Mutations in a minibinder directed at an MvdD family ATP-grasp maturase

The starting design is a helical minibinder of 91 residues that rests mainly through its second and fourth helices on the target, an MvdD family ATP-grasp ribosomal peptide maturase from Rhodospirillales. All structures and binding outcomes described here come from prediction, and none has been measured.

Target sequence: MTILIVASTEDSWTADAVHESLLADGADAVRLVTDHFPLSVRMAAHSGNAGENARLFIDGRTIDLASVSAVWHRRWRTAATVTSLDIPDDVRQAIQRESTASLEGVVGALPCFHLDQPATIARARNRPLQLALARQLGIEVPRTLTTNSPQDALSFFDECNGDVVVKMLSSFSVRDESGHDQVVMTNRVTSEHLRKIDTLSKCPMTFQERIPKSMELRITVVGCEIFAASVESGLEPTAETDFRRGFVKLSQHWKPYRLPPEFAERLLAFMDALQMNYGAIDVIVTPDGRYVFLEDNPVGQFGWVEHATGMPIARTIARLLTGGVQRRVDLPTVSCNLGSFARSAN

Starting binder sequence: MEEVREELAERLEELLERYHEEGKINSDIFNHILSFFKWKAEKARSEEEIRRLYDEIARFVRGYIASGKTFQDEEAMIDVDRFMARLKREF

Predicted complex (target, then binder):
Amino acid sequence: MTILIVASTEDSWTADAVHESLLADGADAVRLVTDHFPLSVRMAAHSGNAGENARLFIDGRTIDLASVSAVWHRRWRTAATVTSLDIPDDVRQAIQRESTASLEGVVGALPCFHLDQPATIARARNRPLQLALARQLGIEVPRTLTTNSPQDALSFFDECNGDVVVKMLSSFSVRDESGHDQVVMTNRVTSEHLRKIDTLSKCPMTFQERIPKSMELRITVVGCEIFAASVESGLEPTAETDFRRGFVKLSQHWKPYRLPPEFAERLLAFMDALQMNYGAIDVIVTPDGRYVFLEDNPVGQFGWVEHATGMPIARTIARLLTGGVQRRVDLPTVSCNLGSFARSAN
Amino acid sequence: MEEVREELAERLEELLERYHEEGKINSDIFNHILSFFKWKAEKARSEEEIRRLYDEIARFVRGYIASGKTFQDEEAMIDVDRFMARLKREF
């Protein structure tokens, strides 16, 4: 049985760690470097009334996709190498679109375990959905406003007593009265910034109450396993920060952290609501001991957590892929339900 | 060499923290970059190699921000991994 690792030439050491763990367990792990399709990786996929079959041709090896028991969707960079071809741009774009539709479609349709299904990952990225699900499961969330209305943003700022952060996808600048460009985006927003920002009505933003923190948690969920790590936050900068800078550099040590069992159960229920096996969840612990959910990254990095704490996250991912540990969500696969005929044909 | 590793890790963390407070890097990419430095610095053969590693990473981080980009999304994480793959081959 083959484990297919969907990967890129630009992967970090985390893909290597999982791959090495699979090999150490004796698994047949195959890395599909998606950048190399279609130029040096080939595929043949057949469909029809007789059923489905598909093959990949990677580095002189033929991989029968019927032998694939699990797919790890680490990183899709399909056809990235076609940018090096000296061909018209519209032809290059067409090759990229067809390569993406073809390879991702065939791999995503495999009737096996997927960690995690691409469509389910896409749904799980939805930040408003995450906040709503967490709240419904009794997990505290910060007050959050997504808006393009300056009036609503100012009202929210007042409701939060001016203690608001902004989440922006890109930076932008505002030309001031002297004609100089100013970058307006910050994590922390003042009422003066809001009064001068003309672009809010042209571009929606997300505003969130700032949560005072005693500690930050990164919680990596792998199936039924939870790997929580904590770091004590440095003191927030004050008006006296410049003479006290050495004071801030004490917050570098992430360590294993034990979640309250009830909170851990709610996080697993949150993962079930998203139908996901993997998530990198950020939580704040307040000075008075409350756990406040900030976000879940369904493809978040685990390597730095494992490096800092020694927790065996890569090993657990490998075991989830081989079925050596329990999978929490095992989405229905498409398979031929003609078992008696299929067995007779074999 | 341990003193140099610790000094430069703190310096890199301070640089990343400034951008984090400015909303220019998310926590995931922050920790990913810092962990990569610490990992490679542990394998370095000399203090000069550690300083060169720091200089390369700091230059990449500053240059990325100076180009008008931010470390906030999946495209940025991919760019970071591309840079790290290049450094991994060189160091």

On binder helix 2, His32, Ser35 and Phe36 gather around target Trp13, Asn31 and Ser35 lie against target Trp304, and Asp28 forms a salt bridge with target Arg218. Helix 4 is more electrostatic in its attachment, with binder Asp81, Arg82 and Lys88 pairing with target Arg75, Glu10 and Asp16, respectively. Helix 1 adds contacts with target Asn187, Lys249 and Gln252. All mutations are in the binder, and each mutant is built on and compared with the baseline, meaning the best design up to that point.

When p.Gln72Met/p.Asp81Thr is introduced into the starting design, predicted binding is weakened. Binder loop position 72 has no stable contact with either side chain. Thr81 lies against target Ser12 and Arg75 but cannot form the salt bridge that aspartate makes with that arginine. The lost charge is the likelier cause, although the mutations are not tested separately.

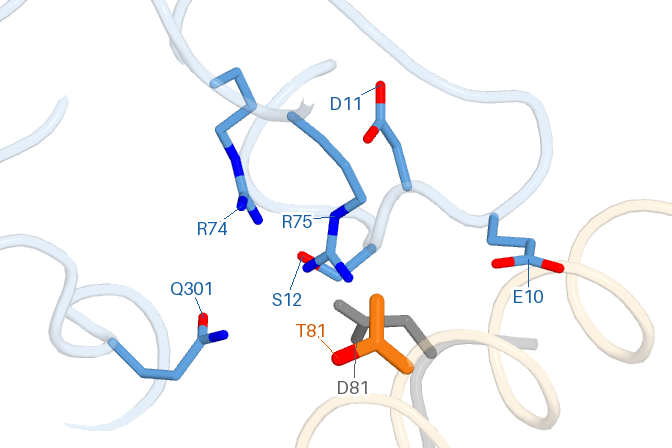
Close-up of p.Asp81Thr, with the old side chain gray, the new one orange, and target residues, including Ser12, Arg74 and Arg75, blue. Only one of the repeated predictions is pictured each time, with dashes for its possible hydrogen bonds; the text goes by what most predictions agree on, which may be fewer bonds.

Computationally, the binder carrying p.Arg18Tyr/p.Lys38Phe binds comparably to the baseline, which is retained. Position 18 stays out of steady contact. Binder Lys38 only grazes target Gln252 and His307, whereas Phe38 settles against target Ser251 and His307, so the pair adds aromatic packing without an evident net benefit.

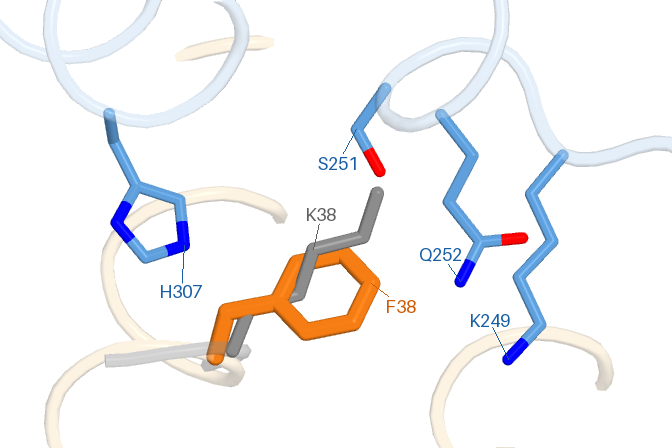
The p.Lys38Phe site with target Lys249, Ser251, Gln252 and His307.

Here p.Glu13Gln/p.His32Arg lowers predicted binding. In the baseline, binder Glu13 hydrogen-bonds to target Gln252, and binder His32 fits against target Trp13 and Gln301. The mutant cannot be placed reliably on the target, so its contacts are unknown. A long cationic side chain may be a poor match for a site near target Arg74 and Arg75, but either mutation could contribute.

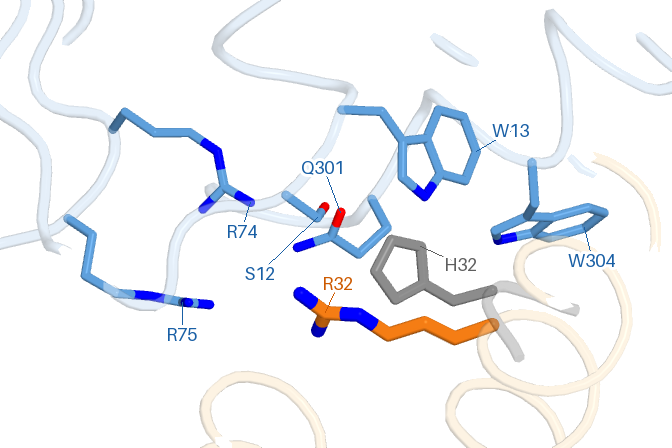
The p.His32Arg site with target residues including Trp13, Arg74, Arg75 and Gln301.

The pair p.His32Leu/p.Asp81Phe greatly weakens predicted affinity, and again no dependable binding arrangement emerges. It removes both the imidazole ring that meets target Trp13 and Gln301 and the carboxylate that pairs with target Arg75. Putting purely hydrophobic groups at these partly polar sites plausibly disturbs both main binding helices at once.

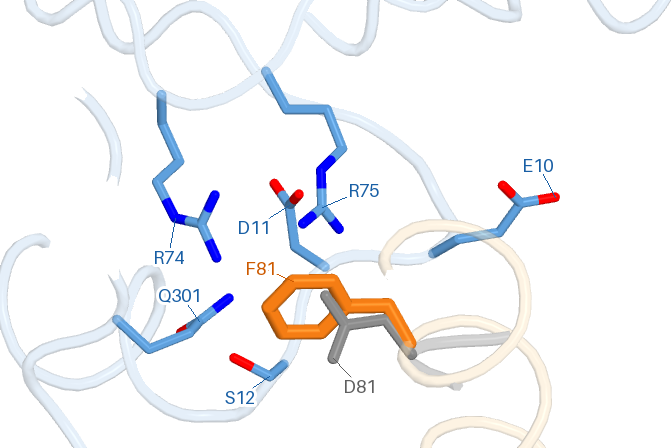
The p.Asp81Phe site, with the mutant superimposed on the earlier design's pose, beside target Glu10, Ser12, Arg74 and Arg75.

When p.Glu14Arg/p.Ser35Ala is introduced, predicted binding is improved, and this mutant becomes the baseline. Binder Glu14 scarcely reaches target Lys249, whereas Arg14 lies against target Phe243, an aromatic partner of the kind that suits arginine. Ala35 gives up the serine hydrogen bond to target His307 but nestles against that residue and target Trp13 and Trp304. Binder Gln72 also gains contact with target Ser171. This comparison alone cannot divide the credit between the mutations.

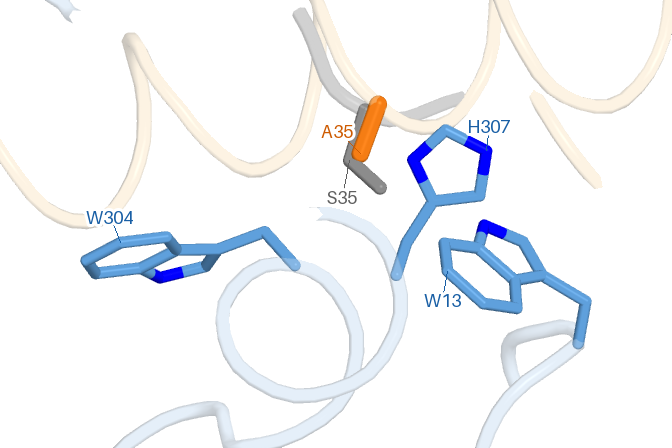
The p.Ser35Ala site with target Trp13, Trp304 and His307.

In the models, the binder carrying p.Arg14Ser/p.Met77Arg binds less favorably than the baseline. Ser14 no longer reaches target Phe243, and Arg77 loses the contact that methionine makes with target Gln301. The binder shifts, bringing its Glu17 against target Phe247 while losing the Asp28 hydrogen bond to the target Gln301 backbone. Binder Gln72 and Ile78 also part from target Ser171 and Arg75, respectively. Each mutation removes packing, so both may share in the loss.

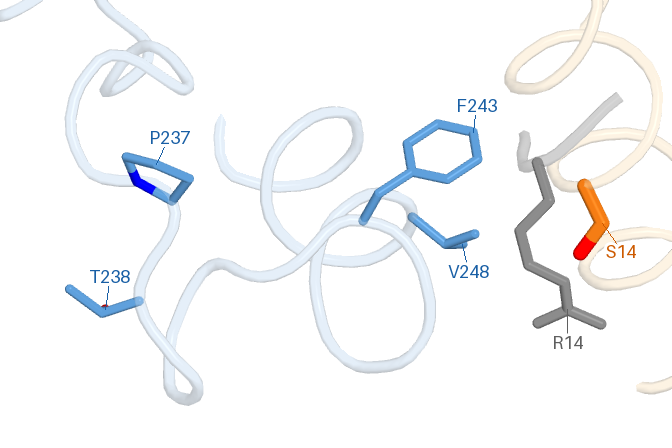
The p.Arg14Ser site with target Pro237, Thr238, Phe243 and Val248.

Here p.Ile25Met keeps predicted binding steady and is not carried forward. Neither side chain at this loop position engages the target consistently. Binder Ala35 loses contact with target His307, as does binder Gln72 with target Ser171, which suggests that these contacts matter little.

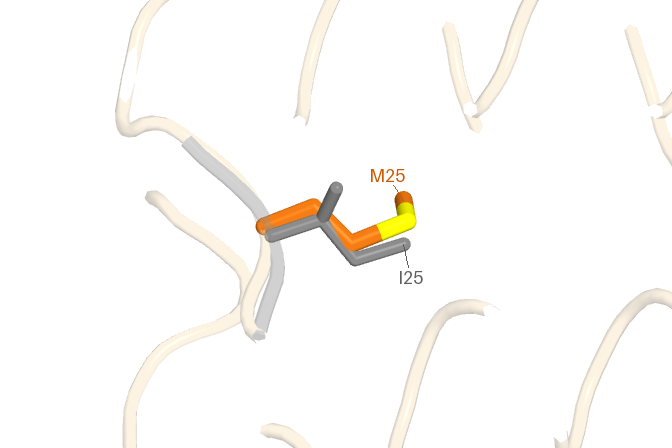
The p.Ile25Met site, with no target residue near enough to be drawn.

The combination p.Glu22Lys/p.Asp81Val weakens computed affinity. Position 22 only brushes target Met185, whichever charge it bears. In this baseline, binder Asp81 forms salt bridges with target Arg74 and Arg75, whereas Val81 keeps only the contact with target Ser12. The binder moves, its Ala85 meeting target Glu10 and its Asp28 disengaging from target Gln301. The acid at position 81 therefore appears to help hold the binder in register.

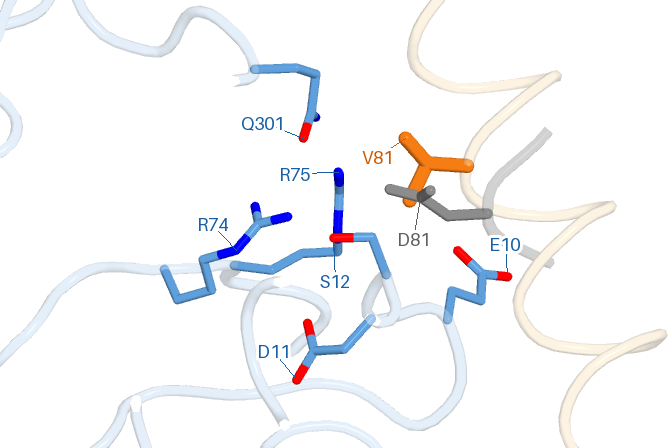
The p.Asp81Val site with target residues including Ser12, Arg74 and Arg75.

When p.Lys88Gln is introduced, modelled binding is improved, and the mutation joins the baseline. Near the end of helix 4, lysine offers a salt bridge to target Asp16. Glutamine hydrogen-bonds to that aspartate and to the backbone of target Trp13, and fits against target Ser12 and Trp13. Its amide can both donate and accept hydrogen bonds, which probably suits this site better than a lone charge. Binder Asp81 also gains a hydrogen bond to target Ser12, although binder Asp28, Gln72 and Ile78 give up contacts elsewhere.

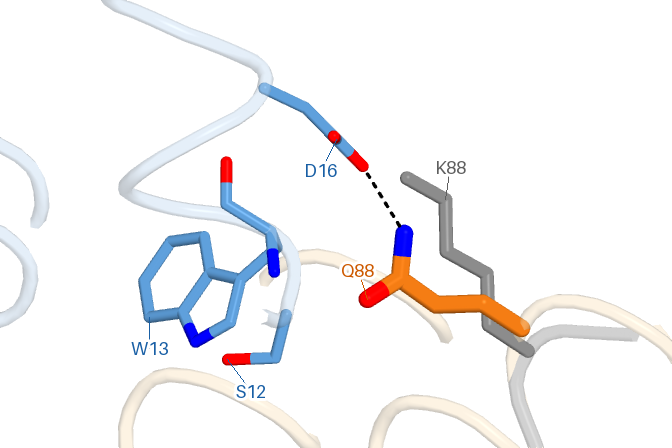
The p.Lys88Gln site with target Ser12, Trp13 and Asp16.

Computationally, the p.Glu22Arg/p.Asp28Glu mutant binds about as well as the baseline and is not adopted. Position 22 remains at the fringe of target Met185. The longer Glu28 keeps the salt bridge with target Arg218 and exchanges a hydrogen bond to target Trp304 for hydrogen bonds to target Asn297 and the Gln301 backbone, while also leaning on that glutamine.

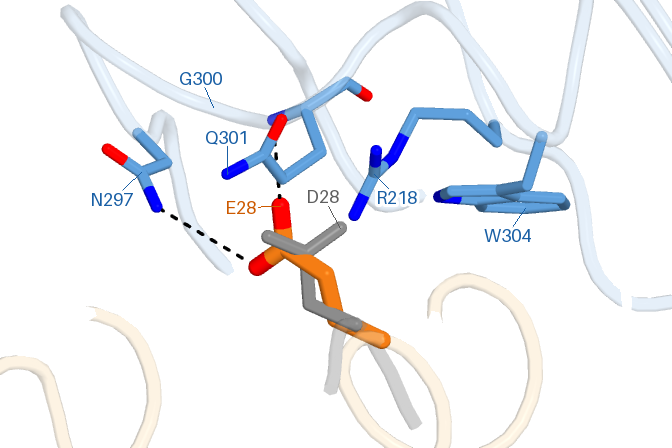
The p.Asp28Glu site in the double mutant, with target Arg218, Asn297, Gln301 and Trp304.

Here p.Asp28Glu alone also keeps predicted binding steady, so the baseline retains aspartate. Glutamate again pairs with target Arg218 and trades target Trp304 for Asn297 and Gln301, now touching target Gly300 as well, while binder Gln88 slips off target Ser12. The site seems to accept either acid, and a longer set of contacts need not mean stronger predicted binding.

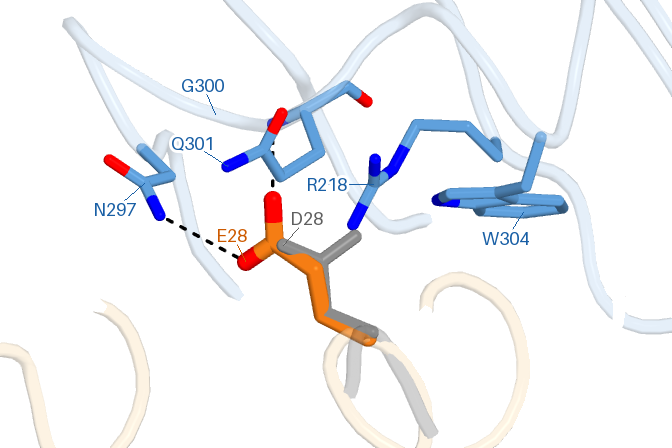
The p.Asp28Glu site in the single mutant, with target Arg218, Asn297, Gly300, Gln301 and Trp304.

The mutation p.Gln88Asp weakens predicted affinity. Aspartate keeps none of glutamine's contacts with target Ser12, Trp13 and Asp16, and binder Asp81 loses its hydrogen bond to target Ser12. Unlike lysine or glutamine, aspartate has no side-chain hydrogen-bond donor. It is also shorter and may be repelled by target Asp16.

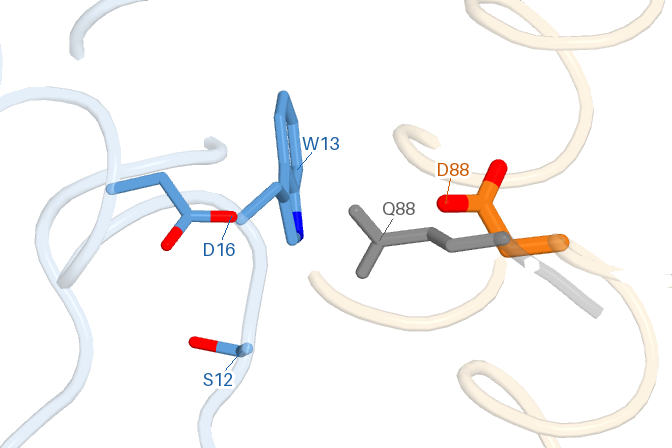
The p.Gln88Asp site with target Ser12, Trp13 and Asp16.

When p.Thr70Leu/p.Asp81Gln is introduced, binding is predicted to weaken. In the binder loop, Thr70 only skims target Ser171 and Val183, while Leu70 rests on target Ser171 and Met185. Gln81 hydrogen-bonds to target Arg75 and Gln301 but forfeits the salt bridges with target Arg74 and Arg75 and the hydrogen bond to target Ser12. A neutral amide apparently cannot replace the charge, even alongside added loop packing.

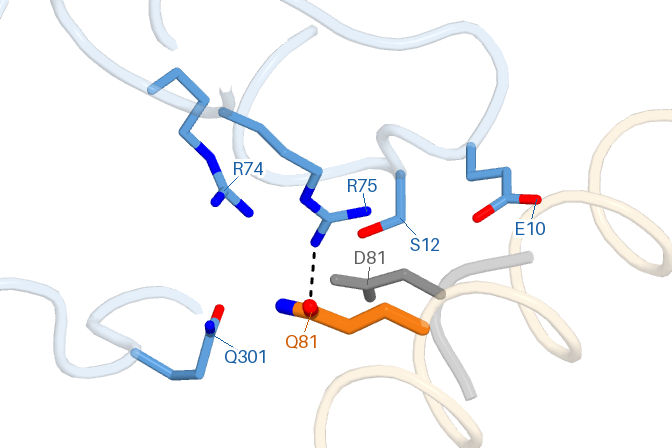
The p.Asp81Gln site with target Glu10, Ser12, Arg74, Arg75 and Gln301.

In the models, the binder carrying the reversion p.Ala35Ser binds comparably to the baseline, and alanine is kept. Both small residues sit against target Trp13 and Trp304, although binder Asp81 loses its hydrogen bond to target Ser12 in the mutant. This suggests that Arg14 supplies more of the earlier joint gain, with the caveat that the background now includes Gln88.

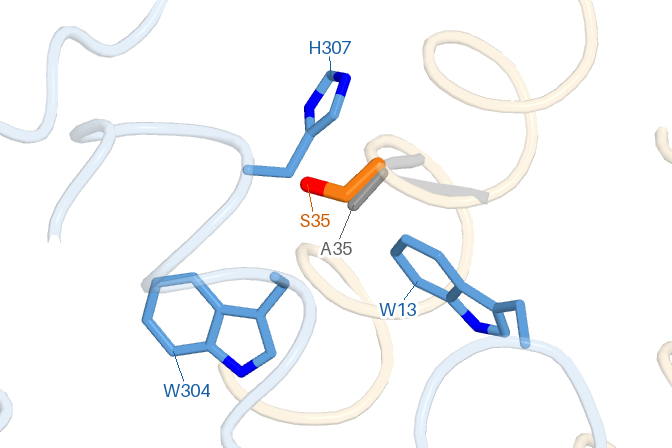
The p.Ala35Ser site with target Trp13, Trp304 and His307.

Here p.His32Gly lowers computed binding. Histidine's packing against target Trp13 and Gln301 gives way to glancing contact with target Trp13 and Trp304. Binder Asn31 gains a hydrogen bond to target Trp254, but binder Asp81 loses its links to target Ser12 and Arg74. This single mutation shows that the histidine matters in the models, probably because its ring fills space beside the tryptophan. Glycine may also loosen the helix.

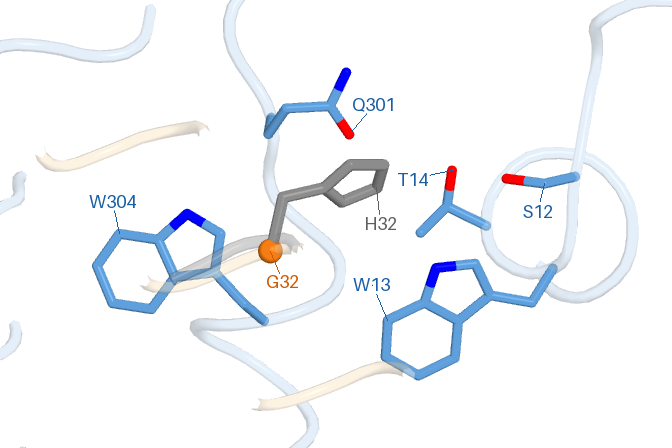
The p.His32Gly site with target residues including Trp13, Gln301 and Trp304.

The pair p.Glu13Gln/p.Ala85Gly weakens expected affinity. Position 13 is now marginal to target Gln252 with either side chain. Binder Ala85 lightly touches the target loop from Thr9 to Ser12, whereas Gly85 makes no stable contact, and binder Gln88 loses its hold on target Ser12 and Trp13. Glycine may destabilize helix 4 one turn before Gln88, although its effect is not isolated.

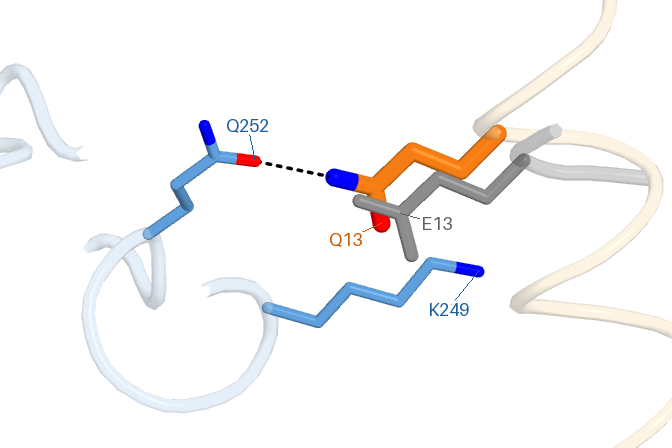
The p.Glu13Gln site with target Lys249 and Gln252.

When p.Asp28Glu/p.Phe83Leu is introduced, predicted binding is improved, and both mutations are kept. Glu28 hydrogen-bonds to target Asn297 and the Gln301 backbone and lies against that glutamine, but lacks aspartate's links to target Arg218 and Trp304. Position 83 has no lasting target contact before or after. Binder Asp81 gains contact with target Glu10 while losing its bonds to target Ser12 and Arg74. The contacts do not readily explain the gain. Because p.Asp28Glu alone is neutral, Leu83 may act indirectly through the binder's own packing, by itself or together with Glu28.

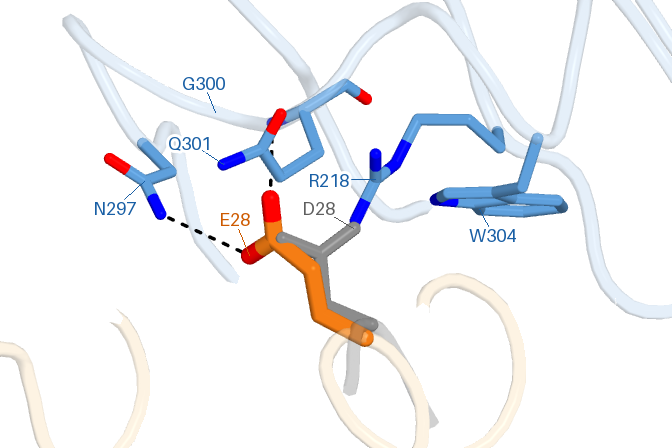
The p.Asp28Glu site in this mutant, with target Arg218, Asn297, Gly300, Gln301 and Trp304.

The best design overall is thus p.Glu14Arg/p.Asp28Glu/p.Ser35Ala/p.Phe83Leu/p.Lys88Gln. It is predicted to bind far better than the starting design, and its interface is modelled with confidence.

Final binder sequence: MEEVREELAERLERLLERYHEEGKINSEIFNHILAFFKWKAEKARSEEEIRRLYDEIARFVRGYIASGKTFQDEEAMIDVDRLMARLQREF

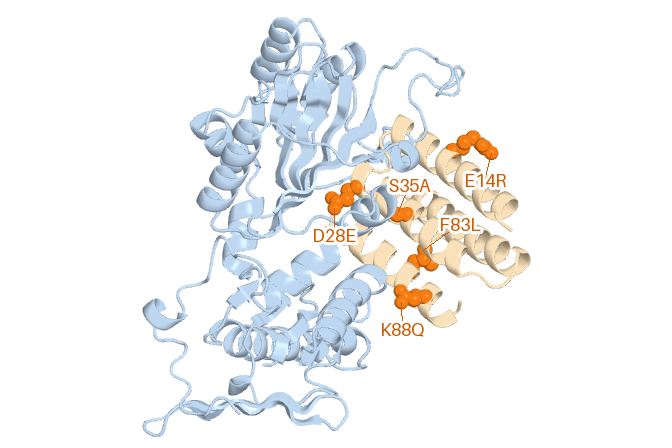
The whole final complex, with the target pale blue, the binder pale orange, and side chains that differ from the start as orange spheres.

The predictions favor a binder whose helix 2 covers target Trp13, Trp304 and His307. That face uses histidine at position 32 and a small residue, alanine or serine, at 35, surrounded by binder Asn31, Phe36 and Trp39. Either acid serves at position 28, with glutamate favored in combination with Leu83. On helix 4, the predictions favor aspartate at 81, facing target Arg75, and glutamine at 88, reaching target Trp13 and Asp16. Arginine at binder position 14 is probably useful as well, although its contact with target Phe243 is not among those of the final interface.

The models disfavor glycine at 32 and aspartate at 88. On the less direct evidence of paired mutations, they also disfavor any tested neutral residue at 81, arginine or leucine at 32, serine at 14, arginine at 77 and glycine at 85. Changes at the outlying binder positions 18, 22 and 25 bring no predicted benefit in the mutants examined.